A lone glutamate sits in a loop among the largely nonpolar side chains of the site on this target, a DUF4145 domain-containing protein. The binder is a 64-residue minibinder. Each variant carries one edit to the parent sequence, meaning the best binder so far. All structures and outcomes here are computed predictions, not measurements.

Target sequence: MAYKSADEILKPDSRFDNLCVPEGEGLRFMTIADHHQMIEEVALAGAAPAEVRDAYDRARNAKLYAFFDYDLFVVGEVQAFGAFELALKHRLNGHGLQQKGTLRNLVDRARKAGVFPKLVPGASILDDQVEVIILLRNALAHGNSEIHPPGMALRTLELCAWGIDTVFPLQIAADGA

Starting binder: MSYDKDLGASIEDVKEVEDFVEELAKEKGKKKSELTFDEVYNAYGGPTALFIYLYFALKKKGKV

In silico complex, binder last:
């Protein structure tokens, strides 16, 4: 899609015209309400601080507006991976020093600190969701012009939500029990 | 209809990944299930994020 004229801003992207959702035993065309519901269901459930939650919700909003510009799915993916990286930075700053480094460096330090399980020797990298996040983020960071479909957009959001919730899990009220 | 609804991706993109894995398996003298991710990644030469997503999804379904 090219840069939009003013009268195109609120037009649904034509690549949504043929998408369907189940209805009874058949199908119906997807609406903006269906799109919103699918993304709404990928909410953070953990205890991430406000700055991280706001960064994640910017990714969700970019993917919401992809209904009007399909190319925004990739923008939302970049933002979601950024929110995961921000979550790691917030968690690891508890050691008294501003943490720098690549996403790989942050993940390695998080594993050493017990935030994520250590990698299982001999297991497939595909079985570790953090490694999948790094693979996808690195592939995206090398630049490309590919168009990402809604299924991929939801999957990357789910992975990042899981990652952020794992970095900031809900605190069980063991102290109050 | 140009999309695979289970994968949320175009049929052409899905077929490209399936065909690549099938050819690689034949070249290596292996079944598709015996290929490692490292073998696929290195043979493809800089796979895109879409390729990686489709490979993982297809692997989970047993199609590659």
């Amino acid at each position: 899609m090219a840069y939009k004229s003013a009268d195109e801003i609120l037009k649904p992207d034509s690549r949504f015209d043929n998408l369907c959702v189940p209805e009874g035993e058949g199908l119906r065309f997807m609406t903006i309400a269906d799109h919103h519901q699918m993304i709404e269901e990928v909410a953070l459930a953990g205890a991430a601080p406000a700055e991280v939650r706001d960064a994640y919700d910017r990714a969700r909003n970019a993917k919401l507006y992809a209904f009007f510009d399909y190319d925004l799915f990739v923008v939302g993916e970049v933002q979601a991976f950024g929110a995961f990286e921000l979550a790691l930075k917030h968690r690891l700053n508890g050691h008294g020093l501003q943490q720098k480094g690549t996403l790989r460096n942050l993940v390695d330090r998080a594993r050493k600190a017990g935030v994520f399980p250590k990698l299982v020797p001999g297991a497939s990298i595909l079985d570790d969701q953090v490694e999948v996040i790094i693979l996808l983020r690195n592939a995206l960071a090398h630049g490309n012009s590919e168009i990402h479909p809604p299924g991929m957009a939801l999957r990357t959001l789910e992975l990042c939500a899981w990652g952020i919730d794992t970095v900031f899990p809900l605190q069980i009220a063991a102290d109050g029990a | 209809m140009s999309y695979d609804k289970d994968l949320g991706a175009s049929i052409e993109d899905v077929k490209e990944v399936e065909d690549f894995v099938e050819e690689l398996a034949k070249e290596k003298g292996k079944k598709k299930s015996e290929l490692t991710f490292d073998e696929v990644y290195n043979a493809y030469g800089g796979p895109t994020a879409l390729f990686i997503y489709l490979y993982f999804a297809l692997k989970k379904k047993g199609k590659v």

Lys59Gln removes a positive charge from binder helix 3. The starting binder has no reliable placement on the target, so the lysine's contacts are unknown. Incorporating Lys59Gln is predicted to leave affinity about the same. The glutamine only grazes target Leu126, probably too lightly to matter, and the edit is not kept.

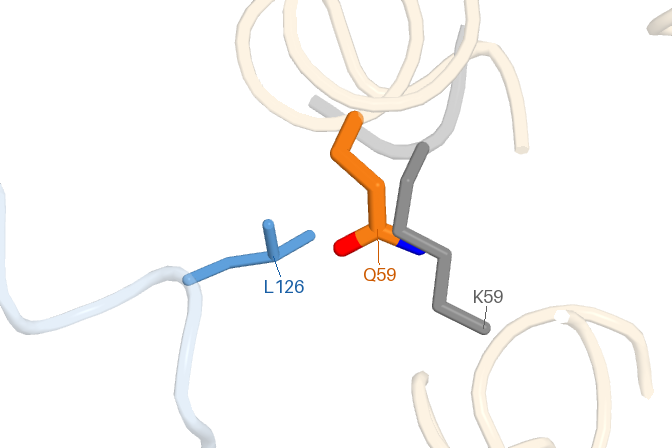
Lys59Gln beside target Leu126, with the old side chain in gray, the new one in orange and target residues in blue. The close-ups each come from a single predicted structure, whose polar contacts are dashed; the discussion ignores those that don't recur across predictions.

Ala49Gln puts a longer, polar side chain in helix 3, where the alanine's contacts are likewise unknown. With Ala49Gln in place, the binder is predicted to underperform the parent sequence. Its placement remains uncertain, so no contacts explain the decline.

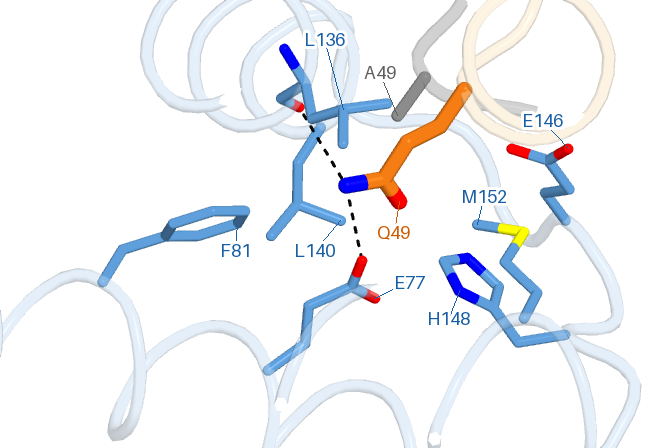
Ala49Gln with target residues including Leu136, Leu140 and Glu146.

Thr48Ser removes a methyl group in the loop before helix 3, from a threonine with no assignable contacts. The takeaway for Thr48Ser is that predicted binding improves. The binder now has a defined position, with Ser48 hydrogen-bonded to target Glu146. Serine may present its hydroxyl to the carboxylate more easily than branched threonine. This variant becomes the parent sequence.

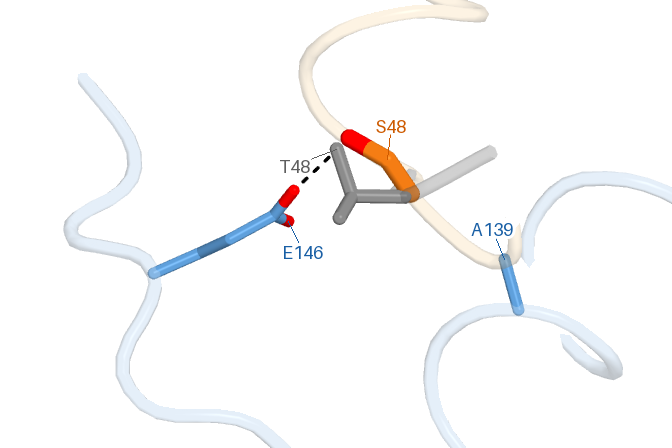
Thr48Ser with target Ala139 and Glu146.

Tyr53Val replaces a helix 3 ring that lies against target Gly151, Met152 and Arg155. The variant is predicted to engage the target far less strongly than the parent sequence does. It can no longer be placed reliably, and valine is probably too short to cover the same surface. Tyr53 stays.

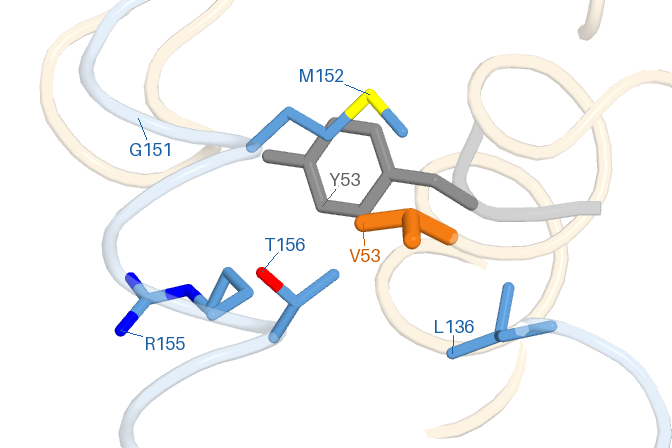
Tyr53Val with target residues including Gly151, Met152 and Arg155.

Phe56Leu exchanges another helix 3 ring, resting on target Leu126, for an aliphatic side chain. For this variant, predicted affinity stays about level with the parent sequence. Leucine touches target Leu126 and Val132, apparently a comparable nonpolar contact. The parent sequence is unchanged.

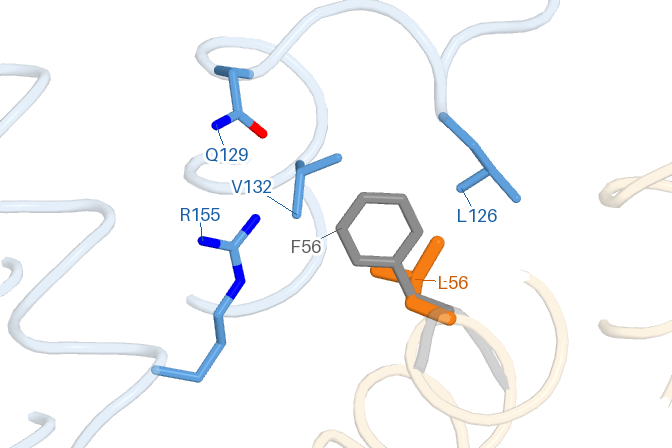
Phe56Leu with target Leu126, Gln129, Val132 and Arg155.

Leu50Tyr alters a helix 3 residue that packs against target Pro149 and Met152 while its backbone hydrogen-bonds to target Glu146. Incorporating Leu50Tyr is expected to reduce affinity sharply. No dependable binding mode remains, perhaps because the larger ring crowds this part of the target. The edit is dropped.

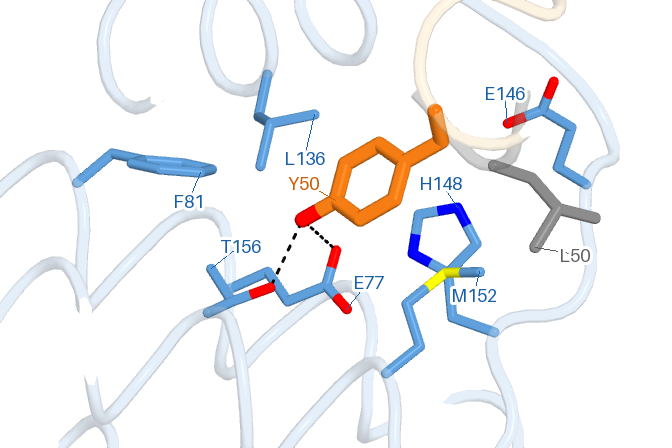
Leu50Tyr with target residues including Glu146, His148 and Met152.

Leu7Asn makes a polar residue of a loop leucine that brushes target Gly151 and Met152. With Leu7Asn in place, the binder roughly matches the parent sequence in predicted binding. Asn7 lies against target Gly151 and takes over the backbone hydrogen bond that binder Gly8 made to it. Binder Met1 also gains contact with target Val21, Asp34 and Met38, to no evident benefit. The edit is not kept.

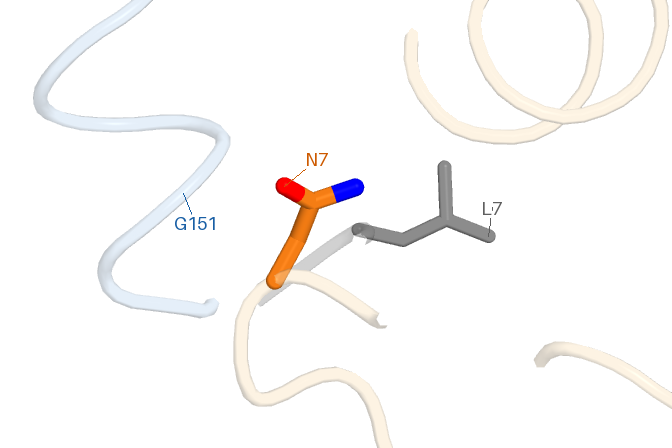
Leu7Asn with target Gly151.

Leu7Lys puts a positive charge in place of the same leucine, with its light touch on target Gly151 and Met152. The takeaway is that modelled binding holds steady. The bond to the backbone of target Gly151 again moves from binder Gly8 to position 7. Since this is a main-chain interaction, the side chain may matter little. Leu7 remains.

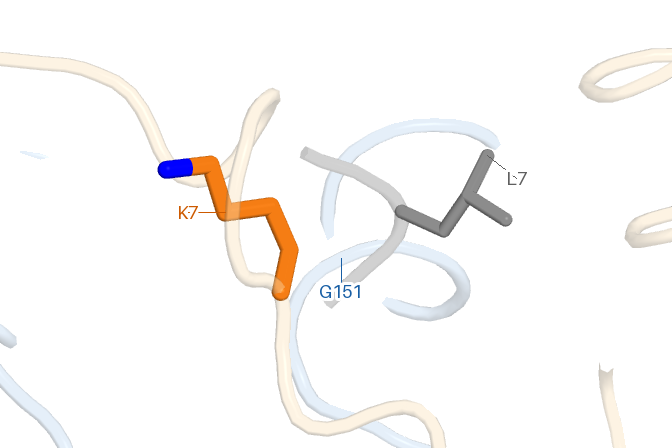
Leu7Lys with target Gly151, the old binder overlaid on the new pose.

Phe37Tyr adds a hydroxyl to a helix 2 ring seated on target Ile125, Leu126 and Leu135. This variant is predicted to bind less strongly than the parent sequence. Tyrosine keeps those neighbours, but binder Tyr3 loses contact with target Leu19. The hydroxyl may also be poorly suited to such a hydrophobic patch, and Phe37 is retained.

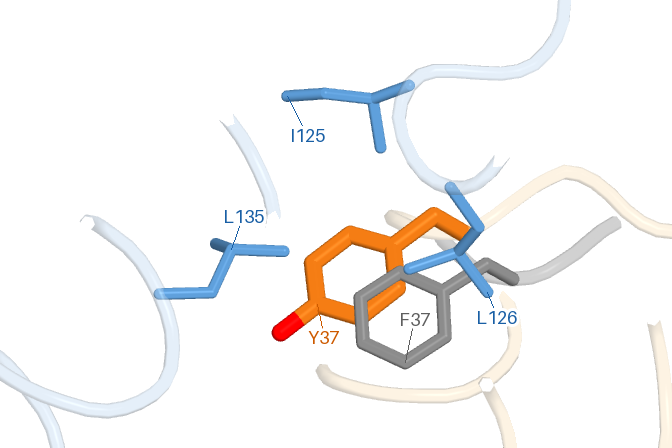
Phe37Tyr with target Ile125, Leu126 and Leu135.

Leu50Trp places an indole where leucine meets target Pro149 and Met152 and bonds through its backbone to target Glu146. For this variant, computed affinity falls far below that of the parent sequence. The binder's position becomes uncertain, as with tyrosine, suggesting that a large ring does not fit here. The edit is discarded.

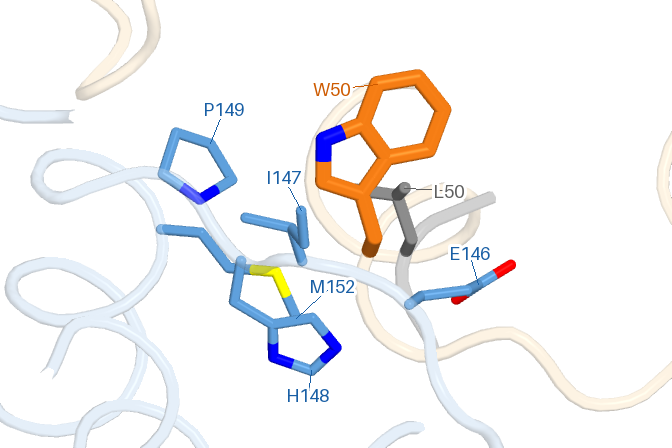
Leu50Trp with target residues including Glu146, Pro149 and Met152.

Tyr41Leu replaces a helix 2 tyrosine that only just reaches target Ala139. Incorporating Tyr41Leu is predicted to reduce affinity. Leucine makes no consistent target contact, and binder Ile52 loses its packing against target Leu135. The tyrosine, which stays, may help to position other interface residues.

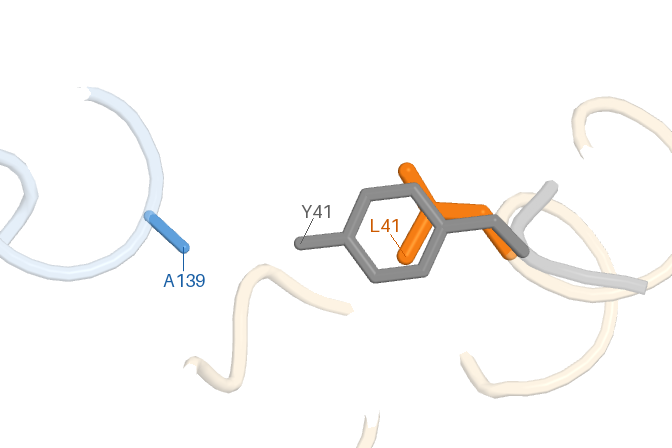
Tyr41Leu with target Ala139.

Pro47Lys swaps a loop proline lying against target Ala139 and His142 for a flexible, charged residue. With Pro47Lys in place, the binder is expected to underperform the parent sequence by a wide margin. No reliable complex emerges. Proline plausibly supplies both a compact nonpolar contact and a rigid loop next to binder Ser48, and it is retained.

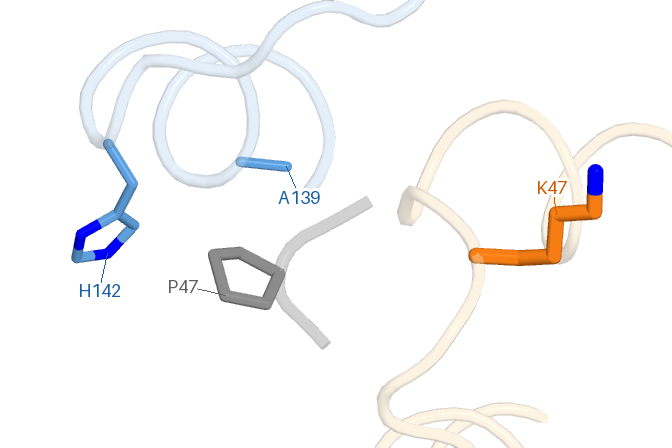
Pro47Lys with target Ala139 and His142, the variant overlaid on the earlier design's pose.

Leu50Ile moves the branch point of the leucine that contacts target Pro149, Met152 and, through its backbone, Glu146. The takeaway for Leu50Ile is that predicted binding deteriorates, though less than with the aromatic replacements. Placement is again uncertain. Isoleucine is the same size as leucine, so shape seems to count as well as bulk. Leu50 stays.

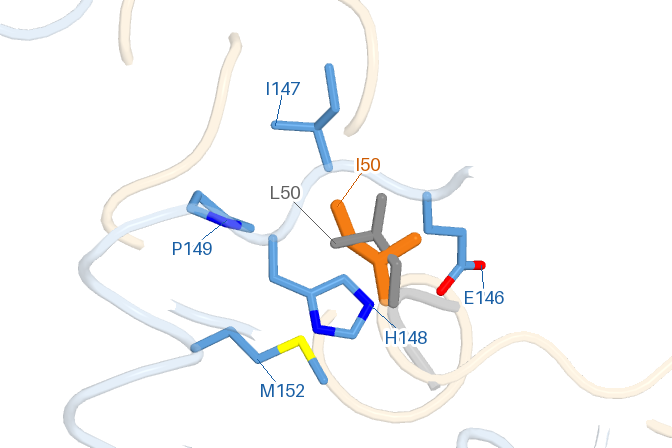
Leu50Ile with target residues including Glu146, Pro149 and Met152.

Ala9Leu enlarges a loop alanine that sits against target Pro149. The variant is modelled as engaging the target less strongly than the parent sequence. Leu9 merely grazes that proline, binder Leu50 loses contact with it, and binder Gly8 loses its backbone bond to target Gly151. The extra bulk probably displaces the loop, and the edit is dropped.

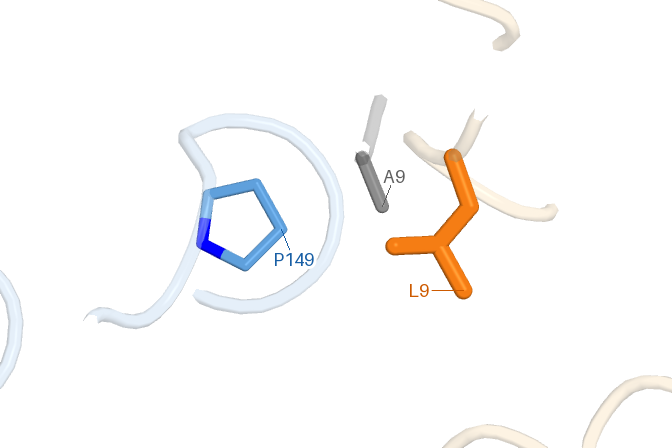
Ala9Leu with target Pro149.

Ser10Pro changes the next loop residue, a serine with no consistent target contact. For this variant, predicted affinity rises far above that of the parent sequence. Pro10 packs against target Pro149, and binder Tyr3 gains a hydrogen bond to the backbone of target Arg15. Proline likely adds nonpolar contact while stiffening the loop in a suitable shape. This variant becomes the parent sequence.

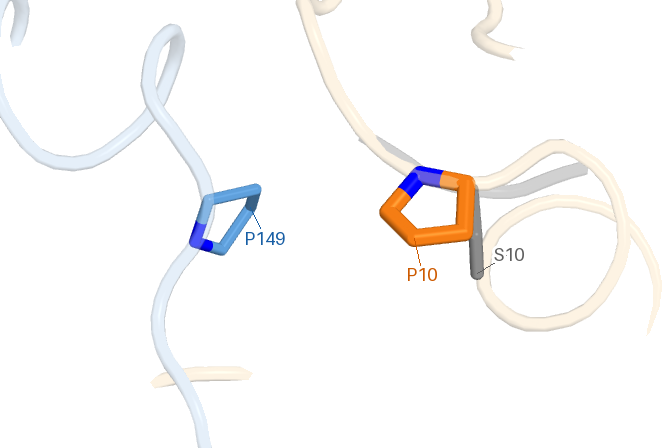
Ser10Pro with target Pro149.

Tyr3Val shortens a loop residue that touches target Leu19 and hydrogen-bonds to target Tyr70 and the backbone of target Arg15. Incorporating Tyr3Val is predicted to reduce affinity greatly. Valine keeps the leucine contact but makes neither hydrogen bond, which probably explains much of the loss. Elsewhere, binder Ala49 gains contact with target Leu140, while binder Lys60 comes near the like charge of target Arg155. Tyr3 is kept.

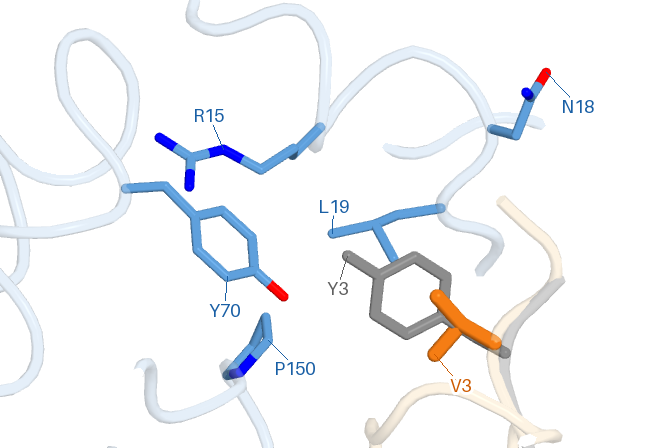
Tyr3Val with target residues including Arg15, Leu19 and Tyr70.

Phe56Trp enlarges the helix 3 ring that rests on target Leu126. With Phe56Trp in place, the binder is predicted to outperform the parent sequence. Tryptophan lies against target Val132 and Leu159 instead, and binder Ala49 gains contact with target Leu140. The indole seems to span nonpolar surface that neither phenylalanine nor leucine fully covers. The edit is carried forward.

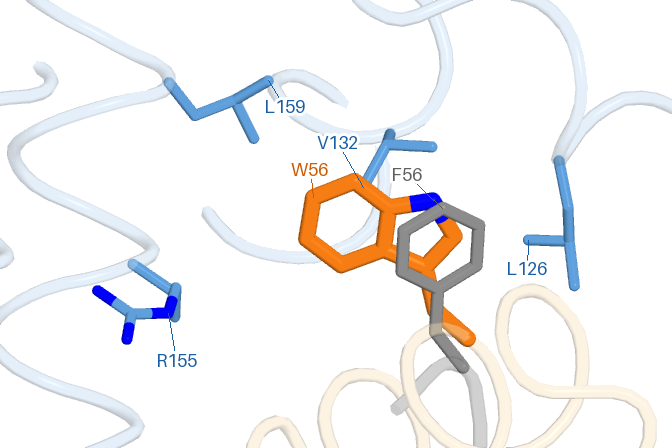
Phe56Trp with target Leu126, Val132, Arg155 and Leu159.

Pro10Ser restores serine in place of the loop proline that meets target Pro149. The takeaway here is that computed binding deteriorates. Serine has no lasting target contact, and binder Tyr3 loses both its hydrogen bond to target Tyr70 and its packing against target Pro150. This fits the idea that Pro10 organizes the binder's N-terminal loop, and the proline stays.

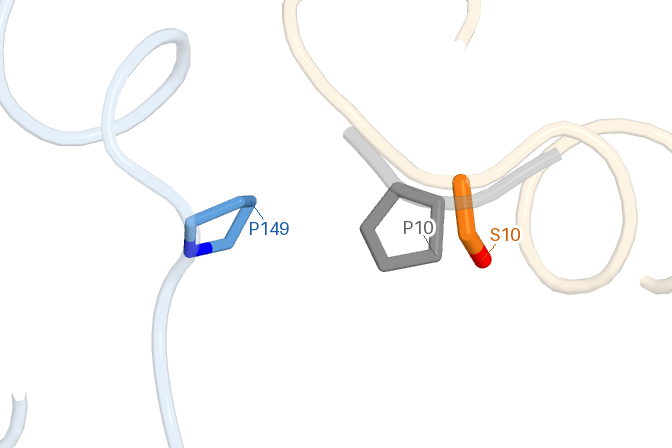
Pro10Ser with target Pro149.

The best design overall carries Ser10Pro, Thr48Ser and Phe56Trp. Its predicted binding is far better than the starting binder's, and its interface is modelled with confidence.

Final binder: MSYDKDLGAPIEDVKEVEDFVEELAKEKGKKKSELTFDEVYNAYGGPSALFIYLYWALKKKGKV

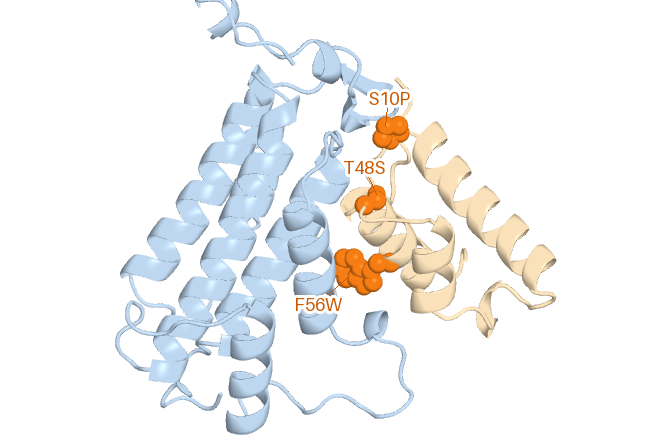
The final complex, with the target in pale blue, the binder in pale orange and the side chains that differ from the start as orange spheres.

The predictions favor a binder that fits closely around the target loop from Glu146 to Pro149. Target Glu146 takes hydrogen bonds from binder Ser48 and the backbones of binder Ala49 and Leu50, while binder Pro47 rests on target Ala139 and His142. Target Pro149 is best served by a small alanine at binder position 9, proline at 10 and leucine at 50. The binder's N-terminal loop also holds on through Gly8, whose backbone bonds to target Gly151, and Tyr3, which hydrogen-bonds to target Tyr70.

On the target's helices, the predictions favor broad aromatic side chains: binder Phe37 on target Ile125, Leu126 and Leu135, binder Tyr53 across target Gly151, Met152 and Arg155, and binder Trp56 on target Val132 and Leu159. Binder Ile52 and Tyr55 extend this packing, and binder Tyr41 appears to support it indirectly. Binder positions 7 and 59 tolerate the edits tried. The predictions disfavor larger side chains at binder positions 9 and 49, aromatic or beta-branched ones at 50, a hydroxyl at 37, smaller aliphatic replacements for the tyrosines at 3, 41 and 53, and the loss of the proline at 10 or 47.